Nanobody variants against a GntR-type protein from Bacillaceae

The target was an HTH GntR-type domain-containing protein from Bacillaceae. Its binding site combined a β-strand and the neighbouring sheet with two helical segments, each carrying acidic side chains. The binder was a 126-residue nanobody (VHH).

Target sequence: MEKDNLNRDQLYLYEEIMTGLMHYIKSNGLKEGDRIPTEKELGDLFKASRISIRRAIKELVDEGTLTIVRGKGTFVSAPRKEIHLLDLQGFTEGLTTENDTITKDIISIQKIKSNPDLDKIFNSRYKEYIELVRKVYRNDQALSVDYAYLPVDLYPGIEEKITPESSTFAIIHDEYAVKFKRVRKNLEFVYPDEELQTHLKVNNFNLLVLVDKVIYGEQDLPVHYSKYYLIAERVQLRLEHIINPE

Starting nanobody: EVQLVESGGGVVQPGGSLRLSCAASGFPFSLTGMYWYRQAAGIERELIASITATGGTSYVDSVKGRFTISRDNSENTMYLQMNSLRAEDTGLYYCAKRSSNSIRSGGVPLSKNAVWGQGTLVTVSS

Predicted structure:
């Protein structure tokens, strides 16, 4: 066996390592958030140079299969979060699954006076609103910021009932006799301003999905308004509609 | 009426430290997200740090690891601890909150919808 044959195999070995590492992940049941072995361990496992291992990891990181966390290791990437656009639940209630940890932080709660934008949305029916601003995390990574506008006349004292752990929809259901009958959602793609960049820890070139949502109650009156900004690369938008329901 | 009063600015050598304070009144401070901005001469104000009502913090890259934002809700006061100061940190430092007279409108930056203090000057020079 010639030395030259062994050297030629090293030039393209990283593609075989990529395939082997993807198989390793699947065979060992590794899921999003799980740490893969170190470069040294992978070198031993695949009988490959550290240079080839690093190349393979870099390619899988570039493809979104792996994520490097400096000082902590290399991890299987989380899949994009499915956002079900036709769900009638509150935004944060619809996010919870057994595989995800959803946490919330209250950025602010303040009473605001109506303005032309809120007058248009609420048909000039209300003079004051509670603005609830929350940041939502999935598995300790920022996912969204939500700006909700709650008419004070419909929800007196709601600002005193809101905690990071609470569901606004559950509070409304349990303590306020306001029923939700129809939802309108408009979607736009926007780039973050400085406030959103800071809260979401993104830069001005990261794409966001803006969901502009109005909820209507009895007599088709508007009863809830929100804008939520999703980090586009971390979400997948889903619509499912039954054709010809019988 | 809403009032934000900054203090703690001064002259410091590179590598030094300062602690800024923002005394707040006229609004429910414990429910309000707060912000630090800075403004170098000839430049627009830039947001550098934020703290949520429940204490979550965020920083721009240029100050991350050197500056620490904090709040004391019992004293209605926000702080900015600035370490390892550099010449480019020289400027006026402002605390801010979102205005209660507007909603978040698309394309309108926070600086156009904020309530501001008068600022405190930080000078980093040898």
């Amino acid at each position: 066996m010639e030395k030259d044959n062994l050297n030629r195999d090293q030039l393209y070995l990283y593609e075989e390592i990529m395939t082997g590492l993807m198989h390793y992940i699947k065979s060992n049941g590794l899921k999003e958030g799980d740490r893969i072995p170190t470069e040294k361990e992978l070198g031993d496992l695949f009988k490959a140079s550290r240079i080839s291992i690093r190349r393979a990891i870099k390619e899988l990181v570039d493809e979104g299969t792996l994520t490097i966390v400096r000082g902590k290791g290399t991890f299987v990437s989380a899949p994009r979060k499915e956002i079900h656009l036709l769900d009638l639940q509150g935004f944060t209630e619809g996010l919870t699954t057994e595989n995800d940890t959803i946490t919330k932080d209250i950025i602010s709660i303040q009473k605001i006076k109506s303005n032309p934008d809120l007058d248009k949305i609420f048909n000039s029916r209300y003079k004051e609103y509670i603005e609830l601003v929350r940041k939502v995390y999935r598995n300790d990574q920022a996912l969204s910021v939500d700006y909700a506008y709650l008419p004070v006349d419909l929800y007196p004292g709601i600002e005193e009932k809101i905690t990071p752990e609470s569901s606004t929809f559950a509070i409304i259901h349990d303590e306020y006799a306001v029923k939700f009958k129809r939802v309108r959602k408009n979607l736009e793609f926007v780039y973050p301003d400085e406030e959103l960049q800071t809260h979401l820890k993104v830069n001005n070139f990261n794409l966001l999905v803006l969901v502009d949502k109005v909820i209507y109650g009895e007599q088709d009156l508007p009863v809830h308004y929100s804008k939520y900004y999703l980090i586009a690369e971390r979400v997948q938008l889903r619509l499912e509609h039954i054709i010809n329901p019988e | 009426e809403v009032q934000l009063v900054e203090s703690g600015g001064g002259v410091v050598q590179p590598g030094g430290s300062l602690r800024l304070s923002c005394a707040a009144s006229g609004f429910p401070f414990s429910l309000t997200g707060m912000y630090w901005y800075r403004q170098a001469a000839g430049i627009e104000r830039e947001l550098i740090a934020s703290i949520t009502a429940t204490g979550g913090t965020s920083y721009v890259d240029s100050v991350k690891g050197r500056f620490t934002i904090s709040r004391d809700n019992s004293e209605n006061t926000m702080y900015l601890q600035m370490n390892s100061l550099r010449a480019e940190d020289t400027g006026l430092y402002y605390c801010a909150k979102r205005s209660s007279n507007s909603i978040r409108s698309g394309g309108v930056p926070l600086s156009k919808n904020a309530v501001w203090g008068q600022g405190t000057l930080v000078t980093v020079s040898s």

Residues were numbered sequentially along each chain, with no antibody numbering scheme. All structures and effects described here were computed predictions, not measurements.

In the starting model, CDR1 and CDR2 made backbone hydrogen bonds to the target strand at I106, I107 and I109. Framework residues lay against the target helix spanning E194 to H199, and CDR3 reached toward target D117, L118 and Y149. Each variant was built on and compared with the template, meaning the best design up to that point.

1. T54K changed a CDR2 threonine that hydrogen-bonded to target D105 and paired with the backbone of target I106. Following this mutation, the binder was predicted to bind less tightly, and the template was kept. The variant could not be placed reliably on the target. Although lysine complements aspartate in charge, its long, flexible chain may have been a poor substitute for a short hydroxyl contact.

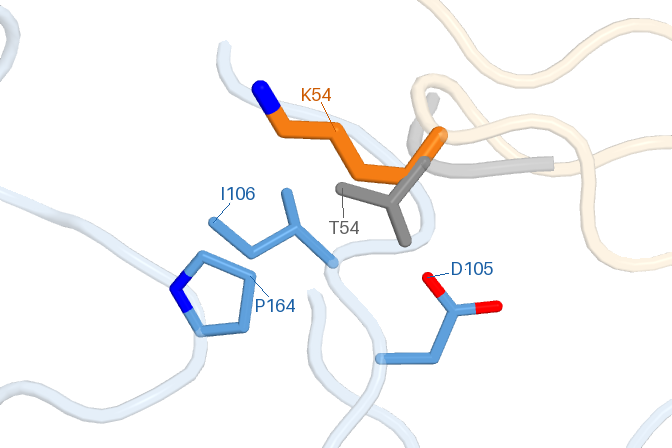
T54K, with the old side chain in gray, the new one in orange, and target D105, I106 and P164 in blue. These views use one predicted model apiece and draw its polar contacts as dashes; the text counts only contacts that most of the models share.

2. S50K/L110I changed a CDR2 serine that grazed target T198 and H199, and a CDR3 leucine that rested against target E195. Computed binding was greatly weakened relative to the template, and both mutations were dropped. No dependable binding geometry emerged. Lysine may have been crowded or repelled near target K135, but its effect could not be separated from that of L110I.

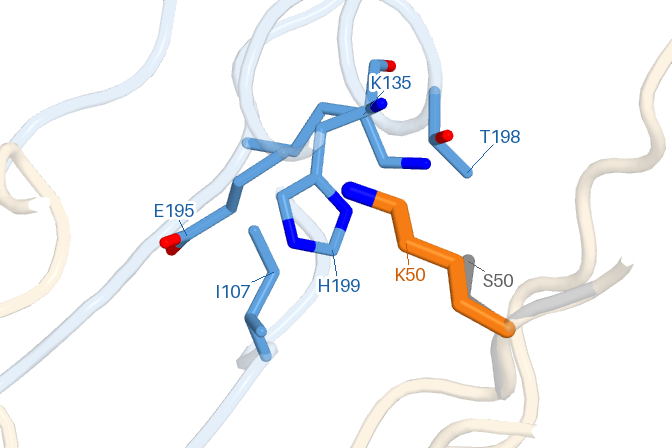
S50K, with the variant laid onto the template's pose, beside target K135, E195, T198 and H199.

3. T52S removed a methyl group from a CDR2 residue that hydrogen-bonded to target D105 and lay against D105 and I107. The modelled complex showed improved binding, and this variant became the template. Serine retained the hydrogen bond and the I107 contact but no longer pressed on D105. Elsewhere, binder R104 lost a backbone hydrogen bond to target Y149. The hydroxyl was probably the useful part of threonine, and a smaller side chain may have fitted more easily against the strand.

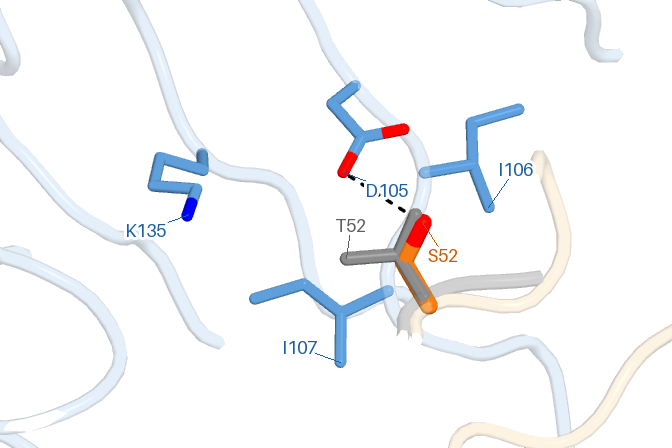
T52S beside target D105, I106, I107 and K135.

4. I103V/R104F altered adjacent CDR3 residues. I103 had contacted target D117, L118 and Y149, while R104 had formed salt bridges with target D193 and E195, hydrogen bonds to K227 and Y229, and packing contacts with Y147, L196 and Y229. The predicted verdict was a large loss, so the template stood. V103 only brushed the target, and F104 settled against target D117, L118, I121, Y149 and Y225. The aromatic packing may not have repaid the lost salt bridges, though neither mutation was tested alone on this template.

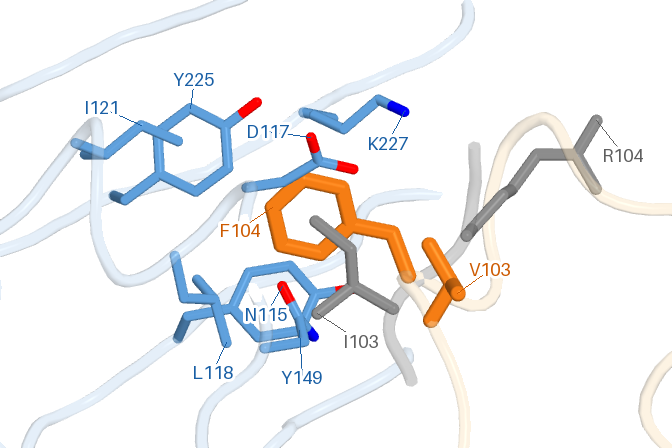
I103V/R104F among target D117, L118, I121, Y149 and Y225.

5. S100R replaced a CDR3 serine that, in this template, lightly touched target Q110 through K113. Set against the template, the variant was found inferior in predicted binding and was discarded. Arginine gained a salt bridge to target E128, contacts with Q110 and K113, and a backbone hydrogen bond to K113. However, hydrogen bonds from binder S99 to target Q110 and from binder R104 to target Y229 disappeared, suggesting that the local gains came at the expense of the rest of the loop.

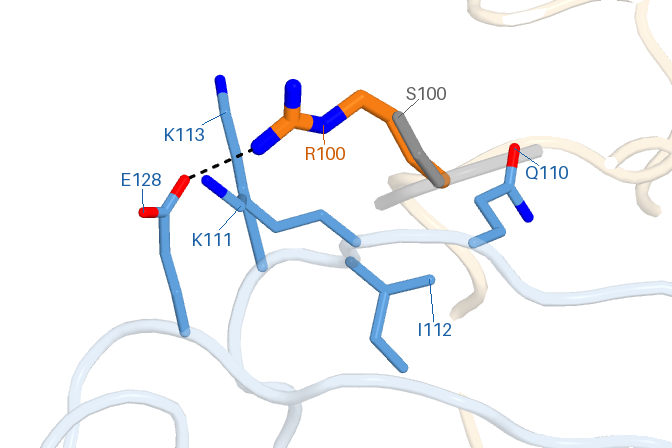
S100R beside target Q110, K111, I112, K113 and E128.

6. S58D/V108G changed a CDR2 serine that touched target T198 and hydrogen-bonded to its backbone, and a CDR3 valine that skimmed target D193. With these mutations, the binder was expected to bind more tightly, and both joined T52S in the template. D58 formed salt bridges with target K135 and K201 and a hydrogen bond to H199, while G108 made little contact. Binder Y35 gained a hydrogen bond to target E195. CDR3 contacts also changed: S100 settled against target Q110 and I112, while R98 lost its salt bridge to target E131 and I103 drew away from target D117. Charge pairing at D58 was a plausible cause, but glycine's flexibility may also have contributed.

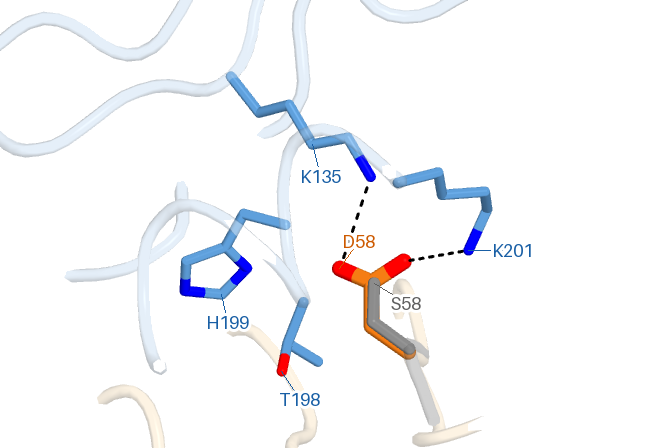
S58D beside target K135, T198, H199 and K201.

7. I103V, now alone, shortened a side chain that in the new template only grazed target N115 and P116. The computed binding call was essentially unchanged, and the template kept isoleucine. Valine made the same faint contacts, so the missing carbon probably mattered little. This hinted that R104F had caused the loss in variant 4, although the loop had sat differently there.

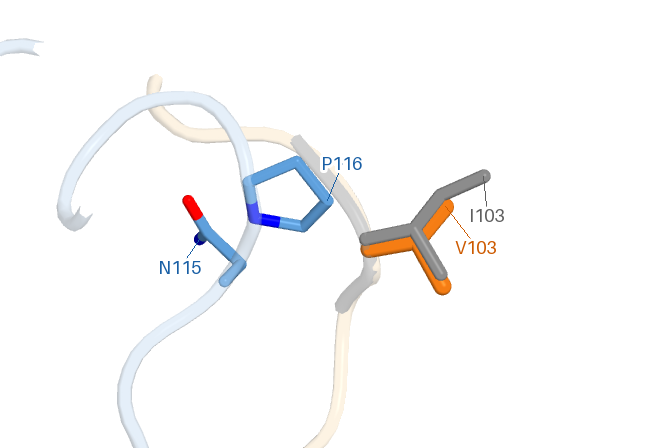
I103V beside target N115 and P116.

8. G33N/S105M changed a CDR1 glycine whose backbone paired with target I107, and a CDR3 serine that hydrogen-bonded to target D117 and nestled against L118 and Y149. The complex showed severely impaired binding in the prediction, and neither mutation was kept. With no trustworthy pose, the new contacts were unknown. Both small residues had sat close to the target, so either replacement may have been too bulky.

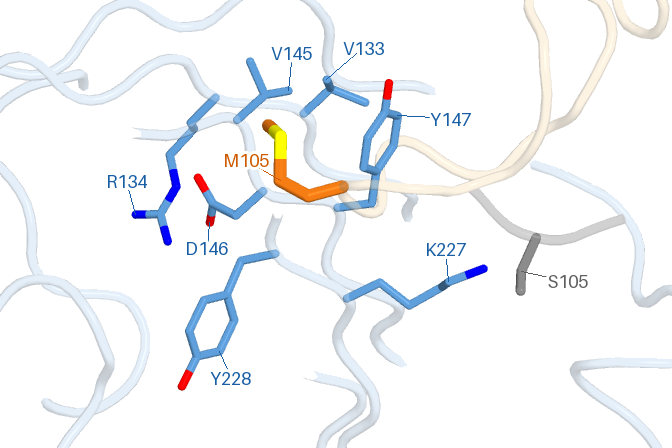
S105M, with the variant laid onto the template's pose, near target V133, V145, Y147 and K227.

9. Y35N/I103L replaced the CDR1 tyrosine that lay against target E195 and hydrogen-bonded to it, along with the isoleucine that grazed target N115 and P116. The computed verdict was a large loss, leaving the template as it was. N35 had no consistent target contact, and the nanobody shifted, with L103 contacting target D117, L118, Y149, Y225 and K227. Asparagine was probably too short to reach E195, though leucine could also have drawn the binder out of position.

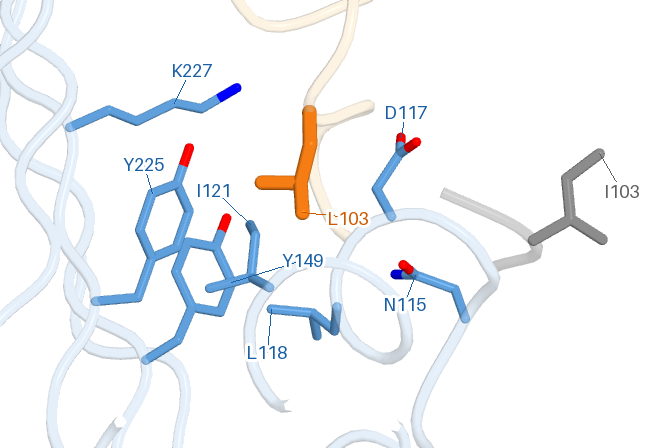
I103L, with the template laid onto the variant's pose, among target D117, L118, Y149, Y225 and K227.

10. S52I replaced the serine that hydrogen-bonded to target D105 and touched I107. Compared with the template, its predicted binding was far inferior, and serine stayed. Isoleucine lay against target D105, I106 and I107 but could not supply the hydrogen bond, and binder D58 lost its hydrogen bond to target H199. Together with T52S, this suggested that the position suited a small hydroxyl side chain better than branched bulk.

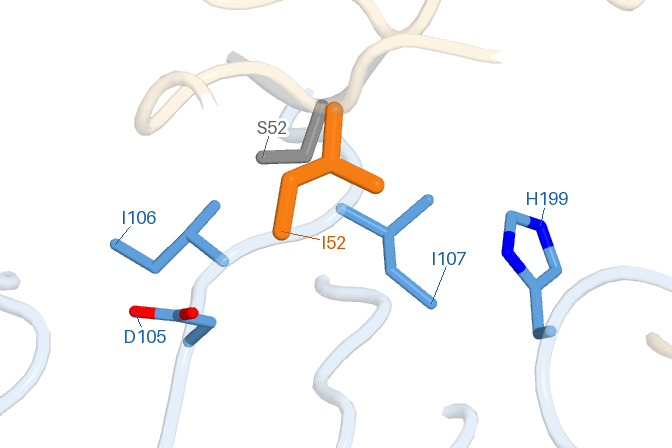
S52I beside target D105, I106, I107 and H199.

11. S50E/R104W changed two residues with only marginal contacts in this template, S50 with target H199 and R104 with target N115 and D117. Following these mutations, the binder was predicted to bind much less tightly, and the pair was dropped. E50 formed a salt bridge with target K135 and engaged T198 and H199, while W104 stayed peripheral. Binder D58 lost its contacts with those same two helix residues, and binder Y35 lost its hydrogen bond to target E195. Glutamate may have competed with D58, but a cost from tryptophan could not be excluded.

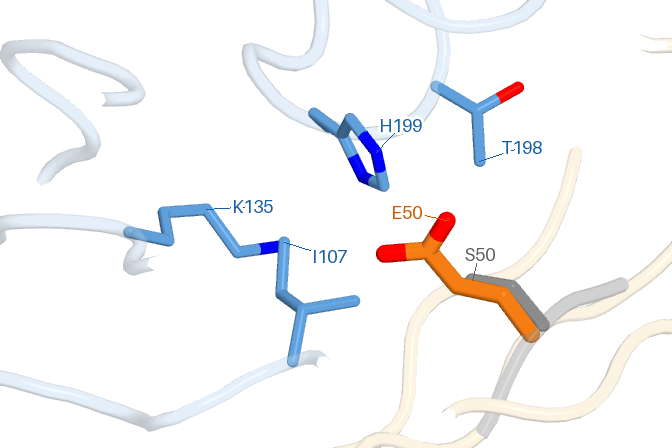
S50E beside target I107, K135, T198 and H199.

12. T32N/Y35I changed two CDR1 residues, a threonine that brushed target I107 and S108 and the tyrosine bonded to target E195. Modelled binding was sharply weakened relative to the template, which was retained. N32 contacted target Q110, I35 found no lasting partner, and the nanobody moved, losing CDR3 backbone hydrogen bonds to target K113 and D117. The parallel with variant 9 suggested that Y35 helped orient the binder, although it was never mutated alone.

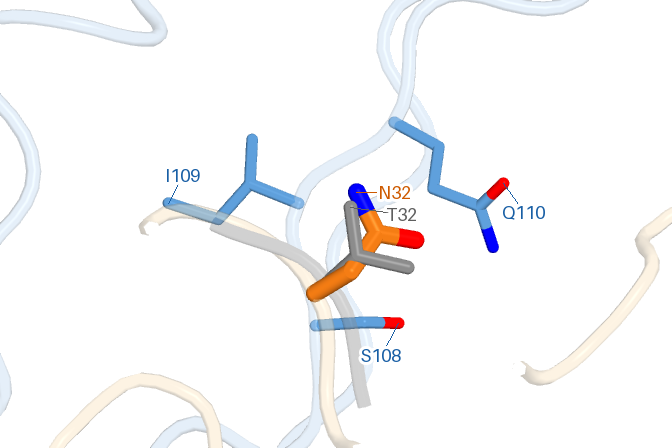
T32N beside target S108, I109 and Q110.

13. A53V enlarged a CDR2 alanine whose backbone paired with target I106 and I107. The prediction was a heavy loss, and alanine stayed. Valine kept that pairing and added contacts with target I106 and S108, but neighbouring binder T54 lost its hydrogen bonds to I106. The branched side chain probably wedged the next residue away from the strand.

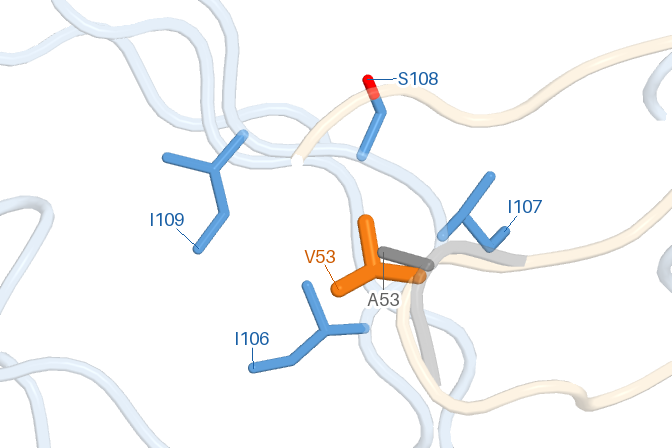
A53V beside target I106, I107, S108 and I109.

14. R98I replaced a CDR3 arginine that formed a salt bridge with target E195 and a backbone hydrogen bond to Q110. Against the template, the variant was found far inferior in computed binding and was not carried forward. Isoleucine only skimmed Q110, the pose changed, and binder S100 and S105 lost backbone hydrogen bonds to target K113 and D117, respectively. Arginine likely anchored the base of the loop to the acidic helix.

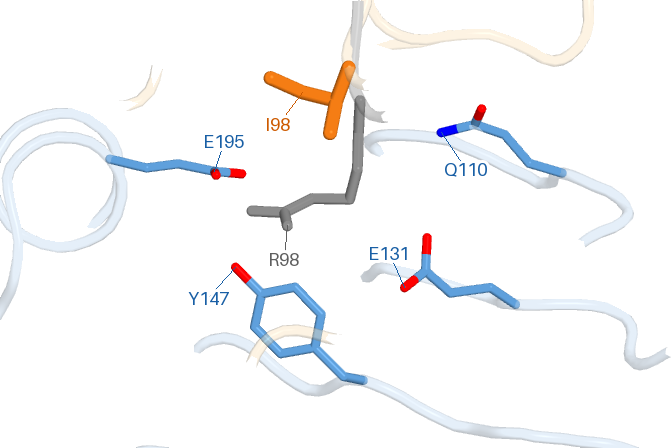
R98I beside target Q110, E131, Y147 and E195.

The best design overall was T52S/S58D/V108G. It was predicted to bind far better than the starting nanobody, and its interface was modelled with confidence.

Final nanobody: EVQLVESGGGVVQPGGSLRLSCAASGFPFSLTGMYWYRQAAGIERELIASISATGGTDYVDSVKGRFTISRDNSENTMYLQMNSLRAEDTGLYYCAKRSSNSIRSGGGPLSKNAVWGQGTLVTVSS

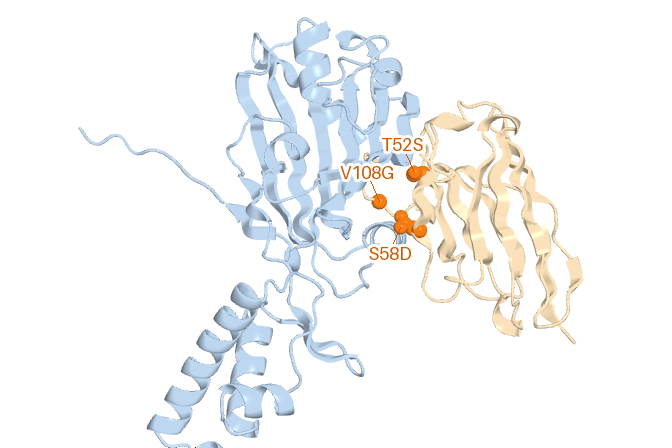
The whole final complex, with the target in pale blue, the binder in pale orange, and side chains differing from the start as orange spheres.

For this target, the predictions favored close backbone pairing between binder L31, G33, A53 and T54 and the target strand from I106 to I109. Small side chains suited this stretch, with alanine at 53 and the hydroxyls of S52 and T54 facing target D105. Around the target's E194 to H199 helix, the favored design placed binder Y35 and the positive R98 against target E195, and the negative D58 between target K135 and K201, with binder L47 and L110 adding nonpolar packing. In CDR3, compact S100 and S105 lay close enough to hydrogen-bond to target K113 and D117.

The predictions disfavored added bulk at binder positions 52 to 54, arginine at 100 and isoleucine in place of R98. Less certainly, because the mutations came in pairs, they disfavored replacing Y35, enlarging G33 or S105, long charged residues at 50, and aromatics at 104. Extra local contacts were generally a poor trade when they displaced the hydrogen bonds and salt bridges holding the loops in place.